Engineer: The target is a YlxR domain-containing protein from Microbacteriaceae: MIAAGQHECQLVGRPRGECKMEPVRTCIGCRMRADRSSLLRVVARDSELVVDEMASLPGRGAWLHPTVACCEQALKRRAFGRALRVSSALDTQTLENRLNG

The starting design is an 80-residue minibinder: PMSDRDLTESYEDAETRLDLALEEARGRLAREAERAARELRRHHREFMRDPGAREPTYRALMRLYRILDELEERERRRQQ

Here is the predicted structure of the unmutated complex.
């Protein structure tokens, strides 16, 4: 029994001193929270890890700093499959190409 | 107010945050987090079937975040 419509942006881990409506998300590589706009969203599709540049694709997503280091940590921990709740191997080529520009 | 998409994204983030916290945490608080996550997952499933009922999902999400904050604080204290 909670009041309907209450927005609690402070409770989602916003940085101190910010009054913006920018949510934070957790990087699956380094485990740090960061502004959603500073992270890449990825989703699984047909056994491929797809980069969701506009954070608009349907389906379960995960968040990652756009750095090789965070990608390598996520790969080392097999975090993409776990976070996206898929049991099959994921093709990460598109993400790796995106980061190695 | 949080949109339906924002609520689902926050749910996904909370599950990721839980997965990461459970790599290091054990004990009663970790079990509480797992129970809260099961409740959140149930409410989110119901929400996806009947979008007019978002309030239970939002409440369950806030409860899980509170537990996760406490888990993370305990981990920081252990490092000291």
């Amino acid at each position: 029994m909670i009041a309907a419509g209450q927005h609690e942006c402070q409770l989602v881990g916003r940085p101190r001193g910010e009054c913006k409506m920018e949510p934070v998300r957790t990087c699956i590589g380094c485990r740090m929270r960061a502004d959603r706009s500073s992270l890449l969203r990825v989703v699984a599709r047909d056994s491929e890890l797809v980069v969701d540049e506009m954070a608009s694709l349907p389906g379960r997503g995960a968040w990652l700093h756009p750095t090789v280091a965070c990608c390598e940590q996520a790969l080392k921990r097999r975090a993409f499959g776990r976070a996206l709740r898929v049991s099959s191997a994921l093709d990460t080529q598109t993400l790796e190409n995106r980061l190695n520009g | 107010p949080m949109s339906d998409r924002d609520l689902t994204e926050s749910y996904e983030d909370a599950e990721t945050r839980l997965d990461l916290a459970l790599e290091e945490a054990r004990g009663r608080l970790a079990r509480e987090a797992e129970r809260a996550a099961r409740e959140l997952r149930r409410h989110h499933r119901e929400f996806m079937r009947d979008p007019g009922a978002r309030e239970p999902t939002y409440r369950a999400l806030m409860r899980l975040y509170r537990i996760l904050d406490e888990l993370e604080e305990r981990e920081r204290r252990r490092q000291q």

What is the site like?

Analyst: It is rich in arginine, including the target's R25, R31, R33, R36, R41, R60, R82 and R85. The binder meets it mainly with the acidic side chains of helix 1. All structures and binding outcomes here are model predictions, not measurements.

Engineer: Taking the starting design as the parent, what does E24D do?

Analyst: It is predicted to be neutral. The binder moves somewhat, and the shorter acid keeps the salt bridge to the target's R31. The parent stays.

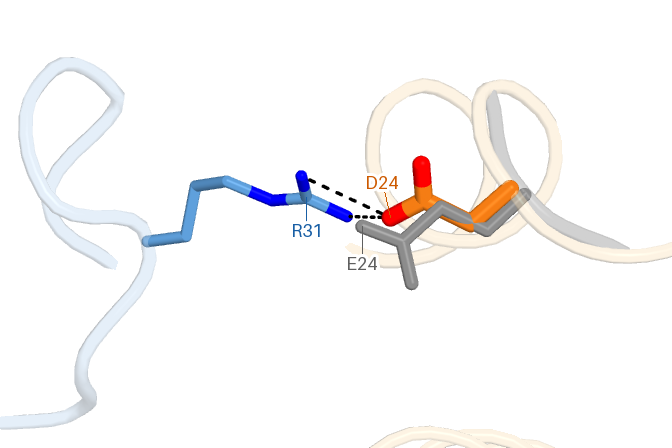
E24D beside the target's R31, with the old side chain gray, the new one orange and target residues blue. Each close-up shows one of several predicted models, with close polar atoms joined by dashes; the text follows the consensus of the predictions, so the two can differ.

Engineer: And E15Q/Y58S/E72N?

Analyst: That candidate ranks worse. The binder's E15 paired with the target's R60 and R85, whereas glutamine only hydrogen-bonds to R60. On helix 3, N72 gives up a salt bridge to the target's R33. The binder shifts, and its E12 loses the target's R41. Lost charge pairing is a plausible cause.

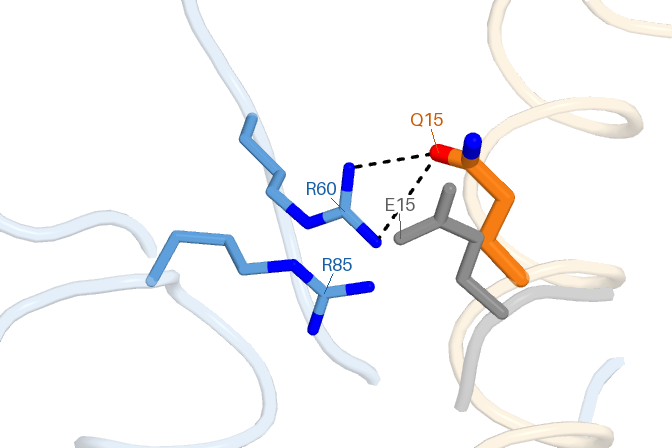
E15Q with the target's R60 and R85.

Engineer: What about D19E/L20E/E55Q?

Analyst: The predicted effect is strongly negative. E19 keeps the target's R85 but leaves R82, E20 gains salt bridges to its R31 and R77, and position 55 stays off the interface. The binder's E12 again loses the target's R41, but the contacts don't explain so large a drop.

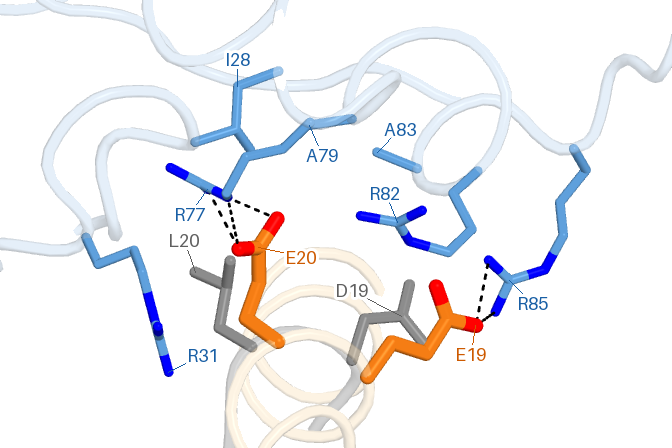
L20E and D19E near the target's R31, R77, R82 and R85.

Engineer: How does E9I/E12D/E72Y fare?

Analyst: It ranks far worse, and no reliable binding arrangement emerges. In the parent, E9 pairs with the target's R25 and R36, E12 with R41, and E72 with R33. Removing two acids and shortening another may cost too much anchoring.

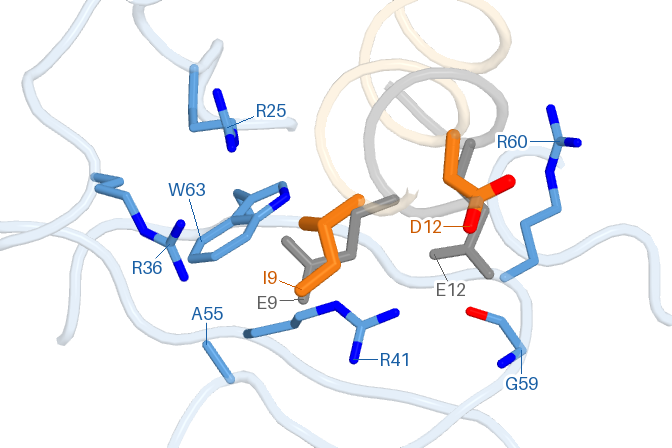
E9I and E12D with the target's R25, R36, R41 and R60.

Engineer: D13H/R59N/E72M?

Analyst: This is computed to be highly unfavorable, with the binder's placement uncertain. D13 lay against the target's R25 and hydrogen-bonded to T26, including its backbone, a fit that a bulkier histidine may not reproduce. The E72 charge is also gone, so the cause isn't isolated.

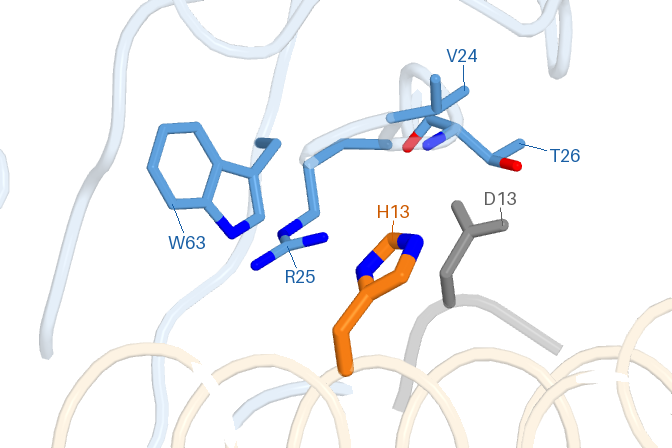
D13H near the target's R25 and T26.

Engineer: What does E12M do alone?

Analyst: It is predicted to be beneficial and becomes the parent. Glutamate paired with the target's R41, hydrogen-bonded to the G61 backbone and rested against R60. Methionine keeps only the R60 contact. It may suit the nonpolar stem of that arginine, though the contacts alone don't explain the gain.

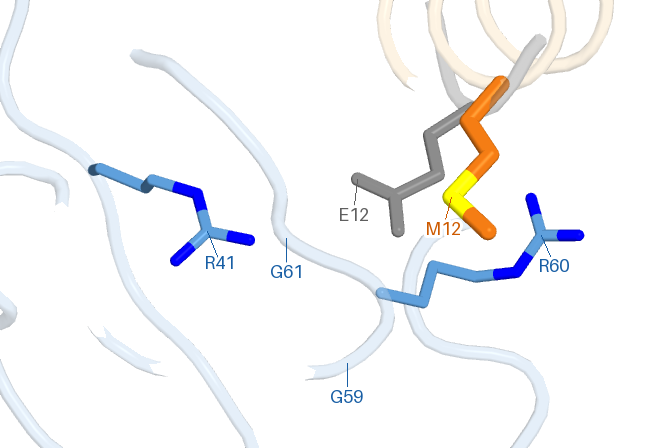
E12M with the target's R41, R60 and G61.

Engineer: And R17W/E24D/D69E on that parent?

Analyst: It ranks better, and all three mutations carry forward. The binder's R17 put a positive charge beside the target's R33. Tryptophan lies against R33 and T26 instead, and the binder's D13 pairs with R33 as E72 lets go. Relief of repulsion is a likely contributor, since E24D was neutral earlier and position 69 makes no lasting contact, but R17W isn't tested alone.

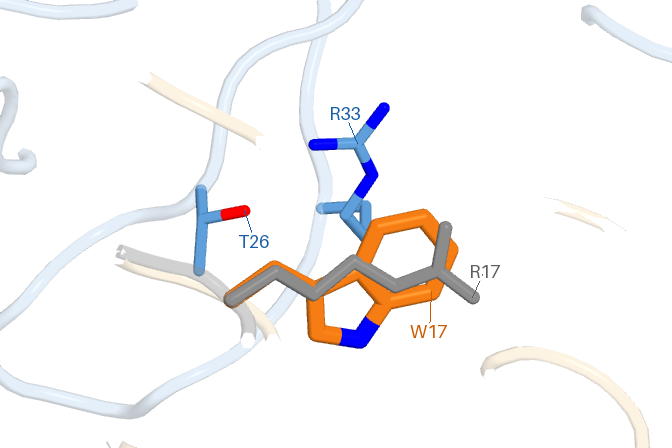
R17W beside the target's T26 and R33.

Engineer: What happens with T16V/W17R/D24E?

Analyst: It is predicted to be strongly deleterious. V16 settles against the target's A83 and E24 still pairs with R31, but R17 again faces the like charge of R33. The binder's R5, E9 and S10 also lose polar contacts. This fits the repulsion idea without proving it.

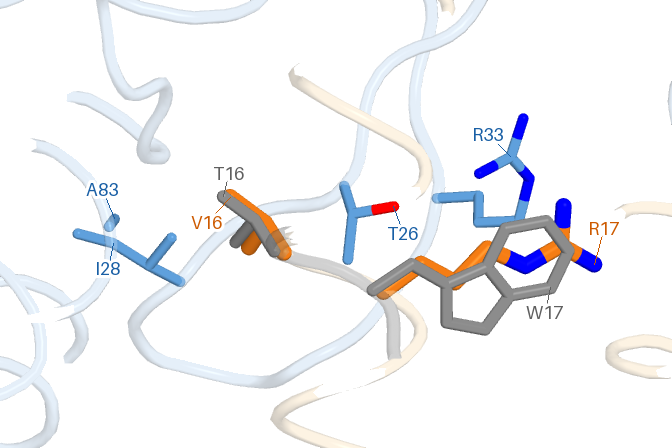
W17R and T16V near the target's T26, I28, R33 and A83.

Engineer: E15D/D19A/E23N?

Analyst: The candidate ranks far worse, with the binder displaced somewhat. D15 keeps the target's R85 but misses R60, and A19 trades R85 for contact with R82. E23 paired with the target's R31, R77 and R82, while asparagine only grazes R82. Together these probably strip too much of the charge network.

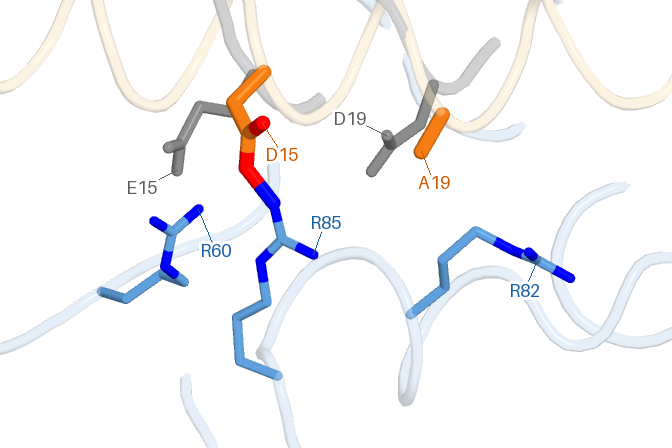
E15D and D19A with the target's R60, R82 and R85.

Engineer: How about Y65E?

Analyst: The predicted effect is neutral, so the parent stays. Both side chains on helix 3 only brush the target's R33, and the added acid forms no salt bridge.

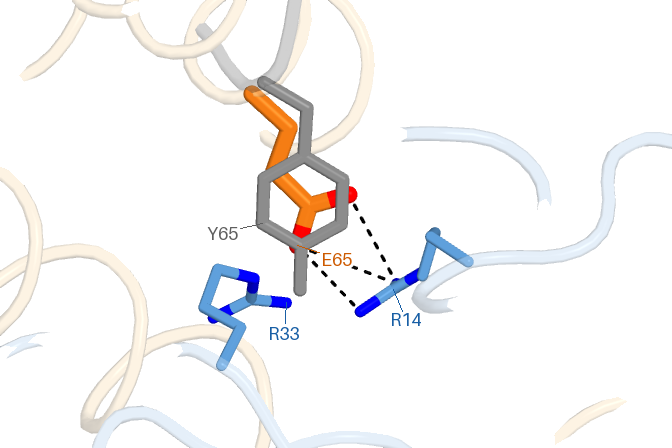
Y65E near the target's R14 and R33.

Engineer: And S10K?

Analyst: That is computed to be very unfavorable. Serine hydrogen-bonded to the target's R25. Lysine reaches the target's M21 and E22 backbone, but puts a positive charge next to R25, which likely outweighs those gains.

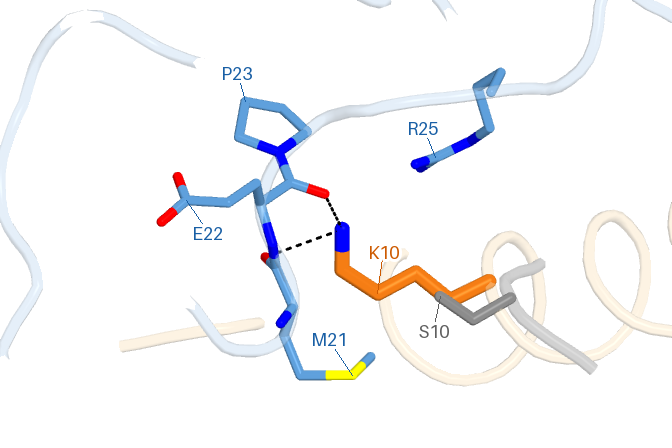
S10K with the target's M21, E22 and R25.

Engineer: What comes of E9R/L20P/E23H?

Analyst: It ranks far worse, and the binder sits in a different arrangement. All three positions lose their target partners: R41 for E9, R31 for L20, and three arginines for E23. Charge reversal, a helix-disrupting proline and a lost acid could each contribute.

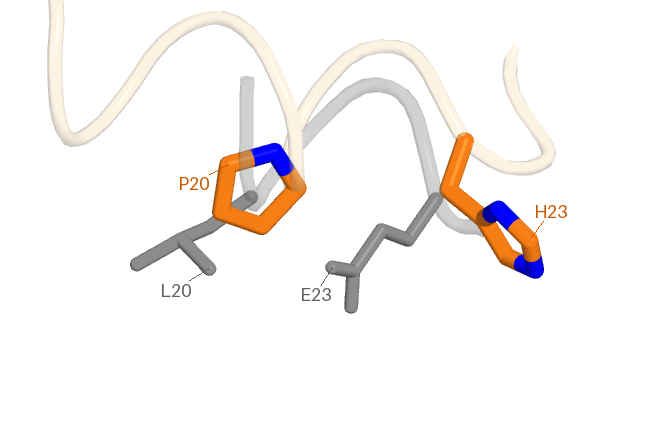
L20P and E23H, with the old binder laid onto the new pose and no target residue close enough to draw.

Engineer: R5L?

Analyst: The predicted effect is negative. Although the binder's R5 sits near the target's R41, it hydrogen-bonds to the L57 backbone. Leucine makes no lasting contact, suggesting that the bond is worth more than the repulsion costs.

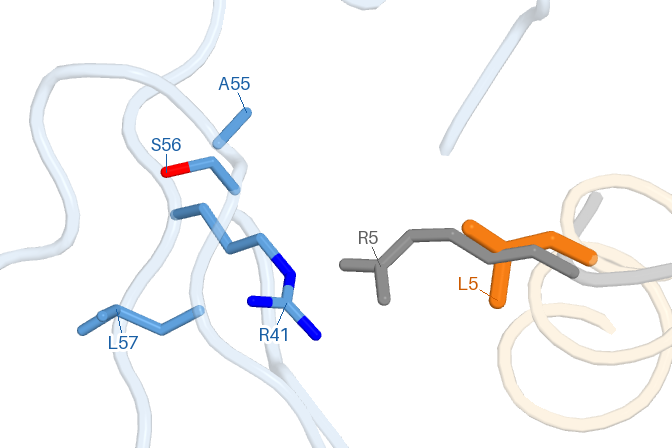
R5L near the target's R41, S56 and L57.

Engineer: What about E15D/W17Q/L20Q?

Analyst: It is predicted to be highly deleterious, leaving no dependable model of the complex. It shortens the acid spanning the target's R60 and R85 and removes the nonpolar side chains against R33 and R31. Their shares can't be separated.

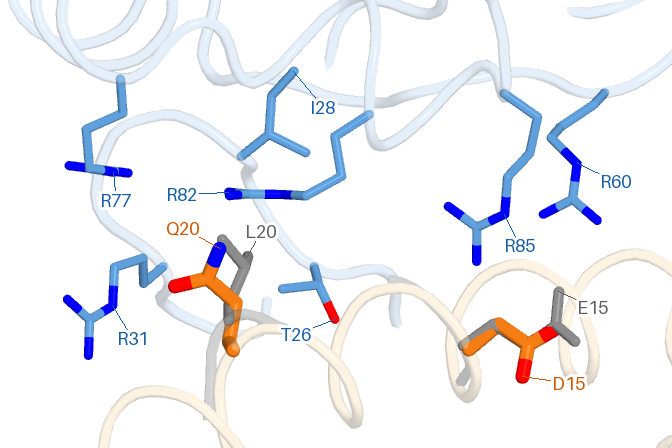
L20Q and E15D laid onto the earlier design's pose, near the target's R31, R60 and R85.

Engineer: And M12E/A21L/Y65M?

Analyst: This is computed to be favorable and becomes the parent. E12 keeps the target's R60 and regains the G61 backbone bond. The binder's E9 swaps the target's R41 for R25, and R5 gains a bond to the S56 backbone, while D6 loses R36. L21 has no lasting target contact and M65 only skims R33. Since E12M helped by itself earlier, the reversal can't simply take the credit.

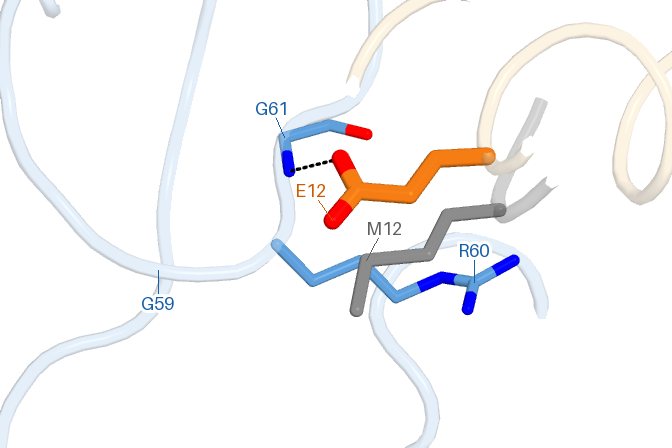
M12E with the target's G59, R60 and G61.

Engineer: How does E9L/W17R/T57V compare?

Analyst: It ranks far worse. L9 touches the target's R41 and W63 but can't keep the salt bridges to R25 and R36, and R17 again sits beside the target's R33. Position 57 stays off the interface. Both charge changes are plausible causes.

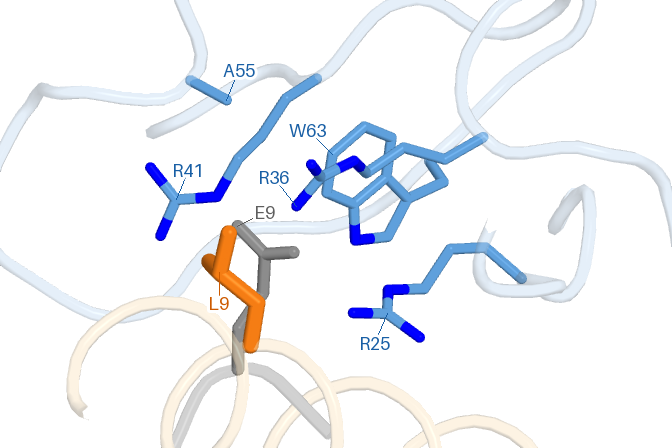
E9L among the target's R25, R36, R41 and W63.

Engineer: L20Q/E23D/Y58H?

Analyst: The predicted effect is sharply negative, and the binder docks differently. Q20 leaves the target's R31 for R60, G61 and A83, while D23 leaves R31, R77 and R82 for R25, R41 and W63. H58 has no stable partner. The new contacts apparently don't compensate for the original fit.

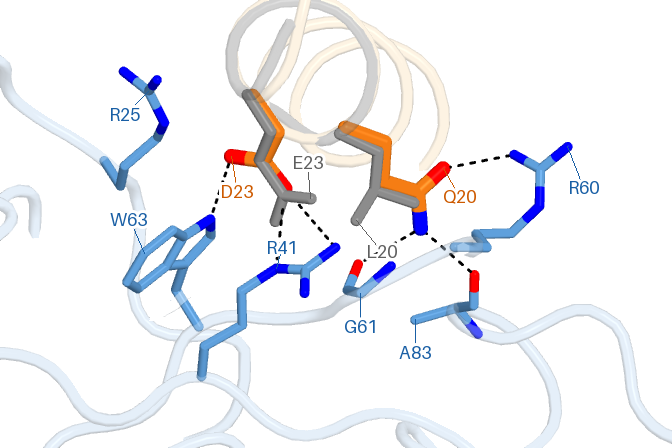
L20Q and E23D near the target's R25, R41, R60 and W63, with the old binder laid onto the new pose.

Engineer: What about E12W/W17K/E23W?

Analyst: That is computed to be strongly unfavorable, and the binder shifts. W12 lies against the target's G59 and R60 but loses the G61 bond. K17 brings positive charge to the target's R33, and W23 touches R77 and R82 without salt bridges. Poorer charge matching probably contributes.

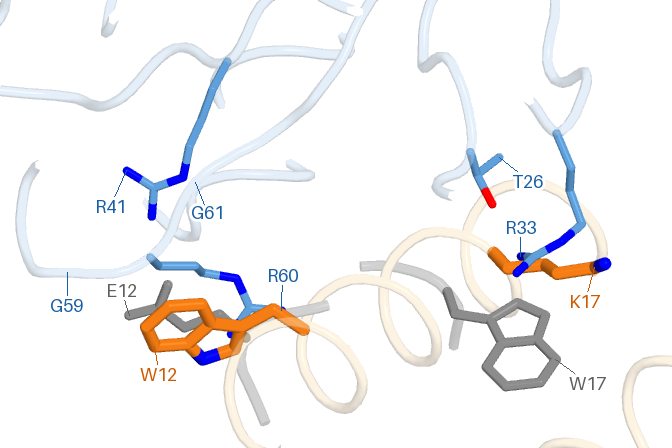
E12W and W17K near the target's R33, G59 and R60.

Engineer: And M2I?

Analyst: It is predicted to be neutral and isn't kept. Isoleucine in the binder's opening loop gains contact with the target's V12, and the binder's M62 and E69 reach the target's L11 and H7, with no clear benefit.

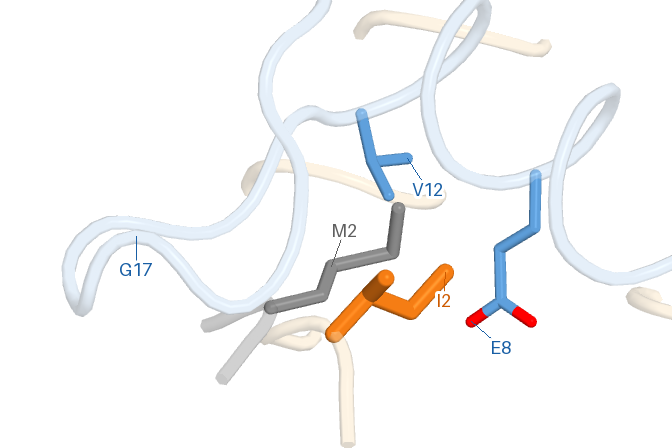
M2I near the target's E8, V12 and G17.

Engineer: Which design is best overall?

Analyst: The one carrying R17W/A21L/E24D/Y65M/D69E ranks far better than the start, with a confidently predicted interface: PMSDRDLTESYEDAETWLDLLLEDARGRLAREAERAARELRRHHREFMRDPGAREPTYRALMRLMRILEELEERERRRQQ

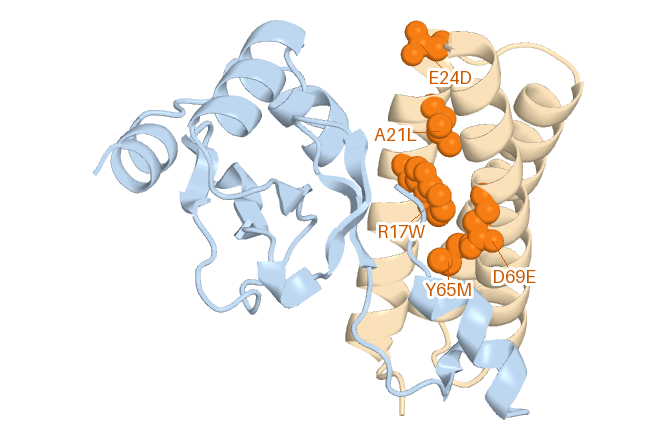
The final complex, with the target pale blue, the binder pale orange and side chains that differ from the start as orange spheres.

Engineer: So what does this target want from a binder?

Analyst: The predictions favor a helix with acids placed to meet its arginines: E9 for the target's R25 and R36, D13 for R33 and T26, E15 for R60 and R85, D19 for R85, and E23 for R31, R77 and R82. Binder position 24 takes either acid, and 12 accommodates glutamate or methionine against the target's R60.

They also favor W17 and L20 lying against the target's R33 and R31, and hydrogen bonds from the binder's S10 and R5. Support for those last two comes from single mutations, while most other preferences are inferred from combined ones.

The predictions argue against positive charge at binder positions 10 and 17, proline within helix 1, and removing or shortening the acids at 9, 15 and 23. Extra acids or peripheral contacts alone don't ensure better predicted binding.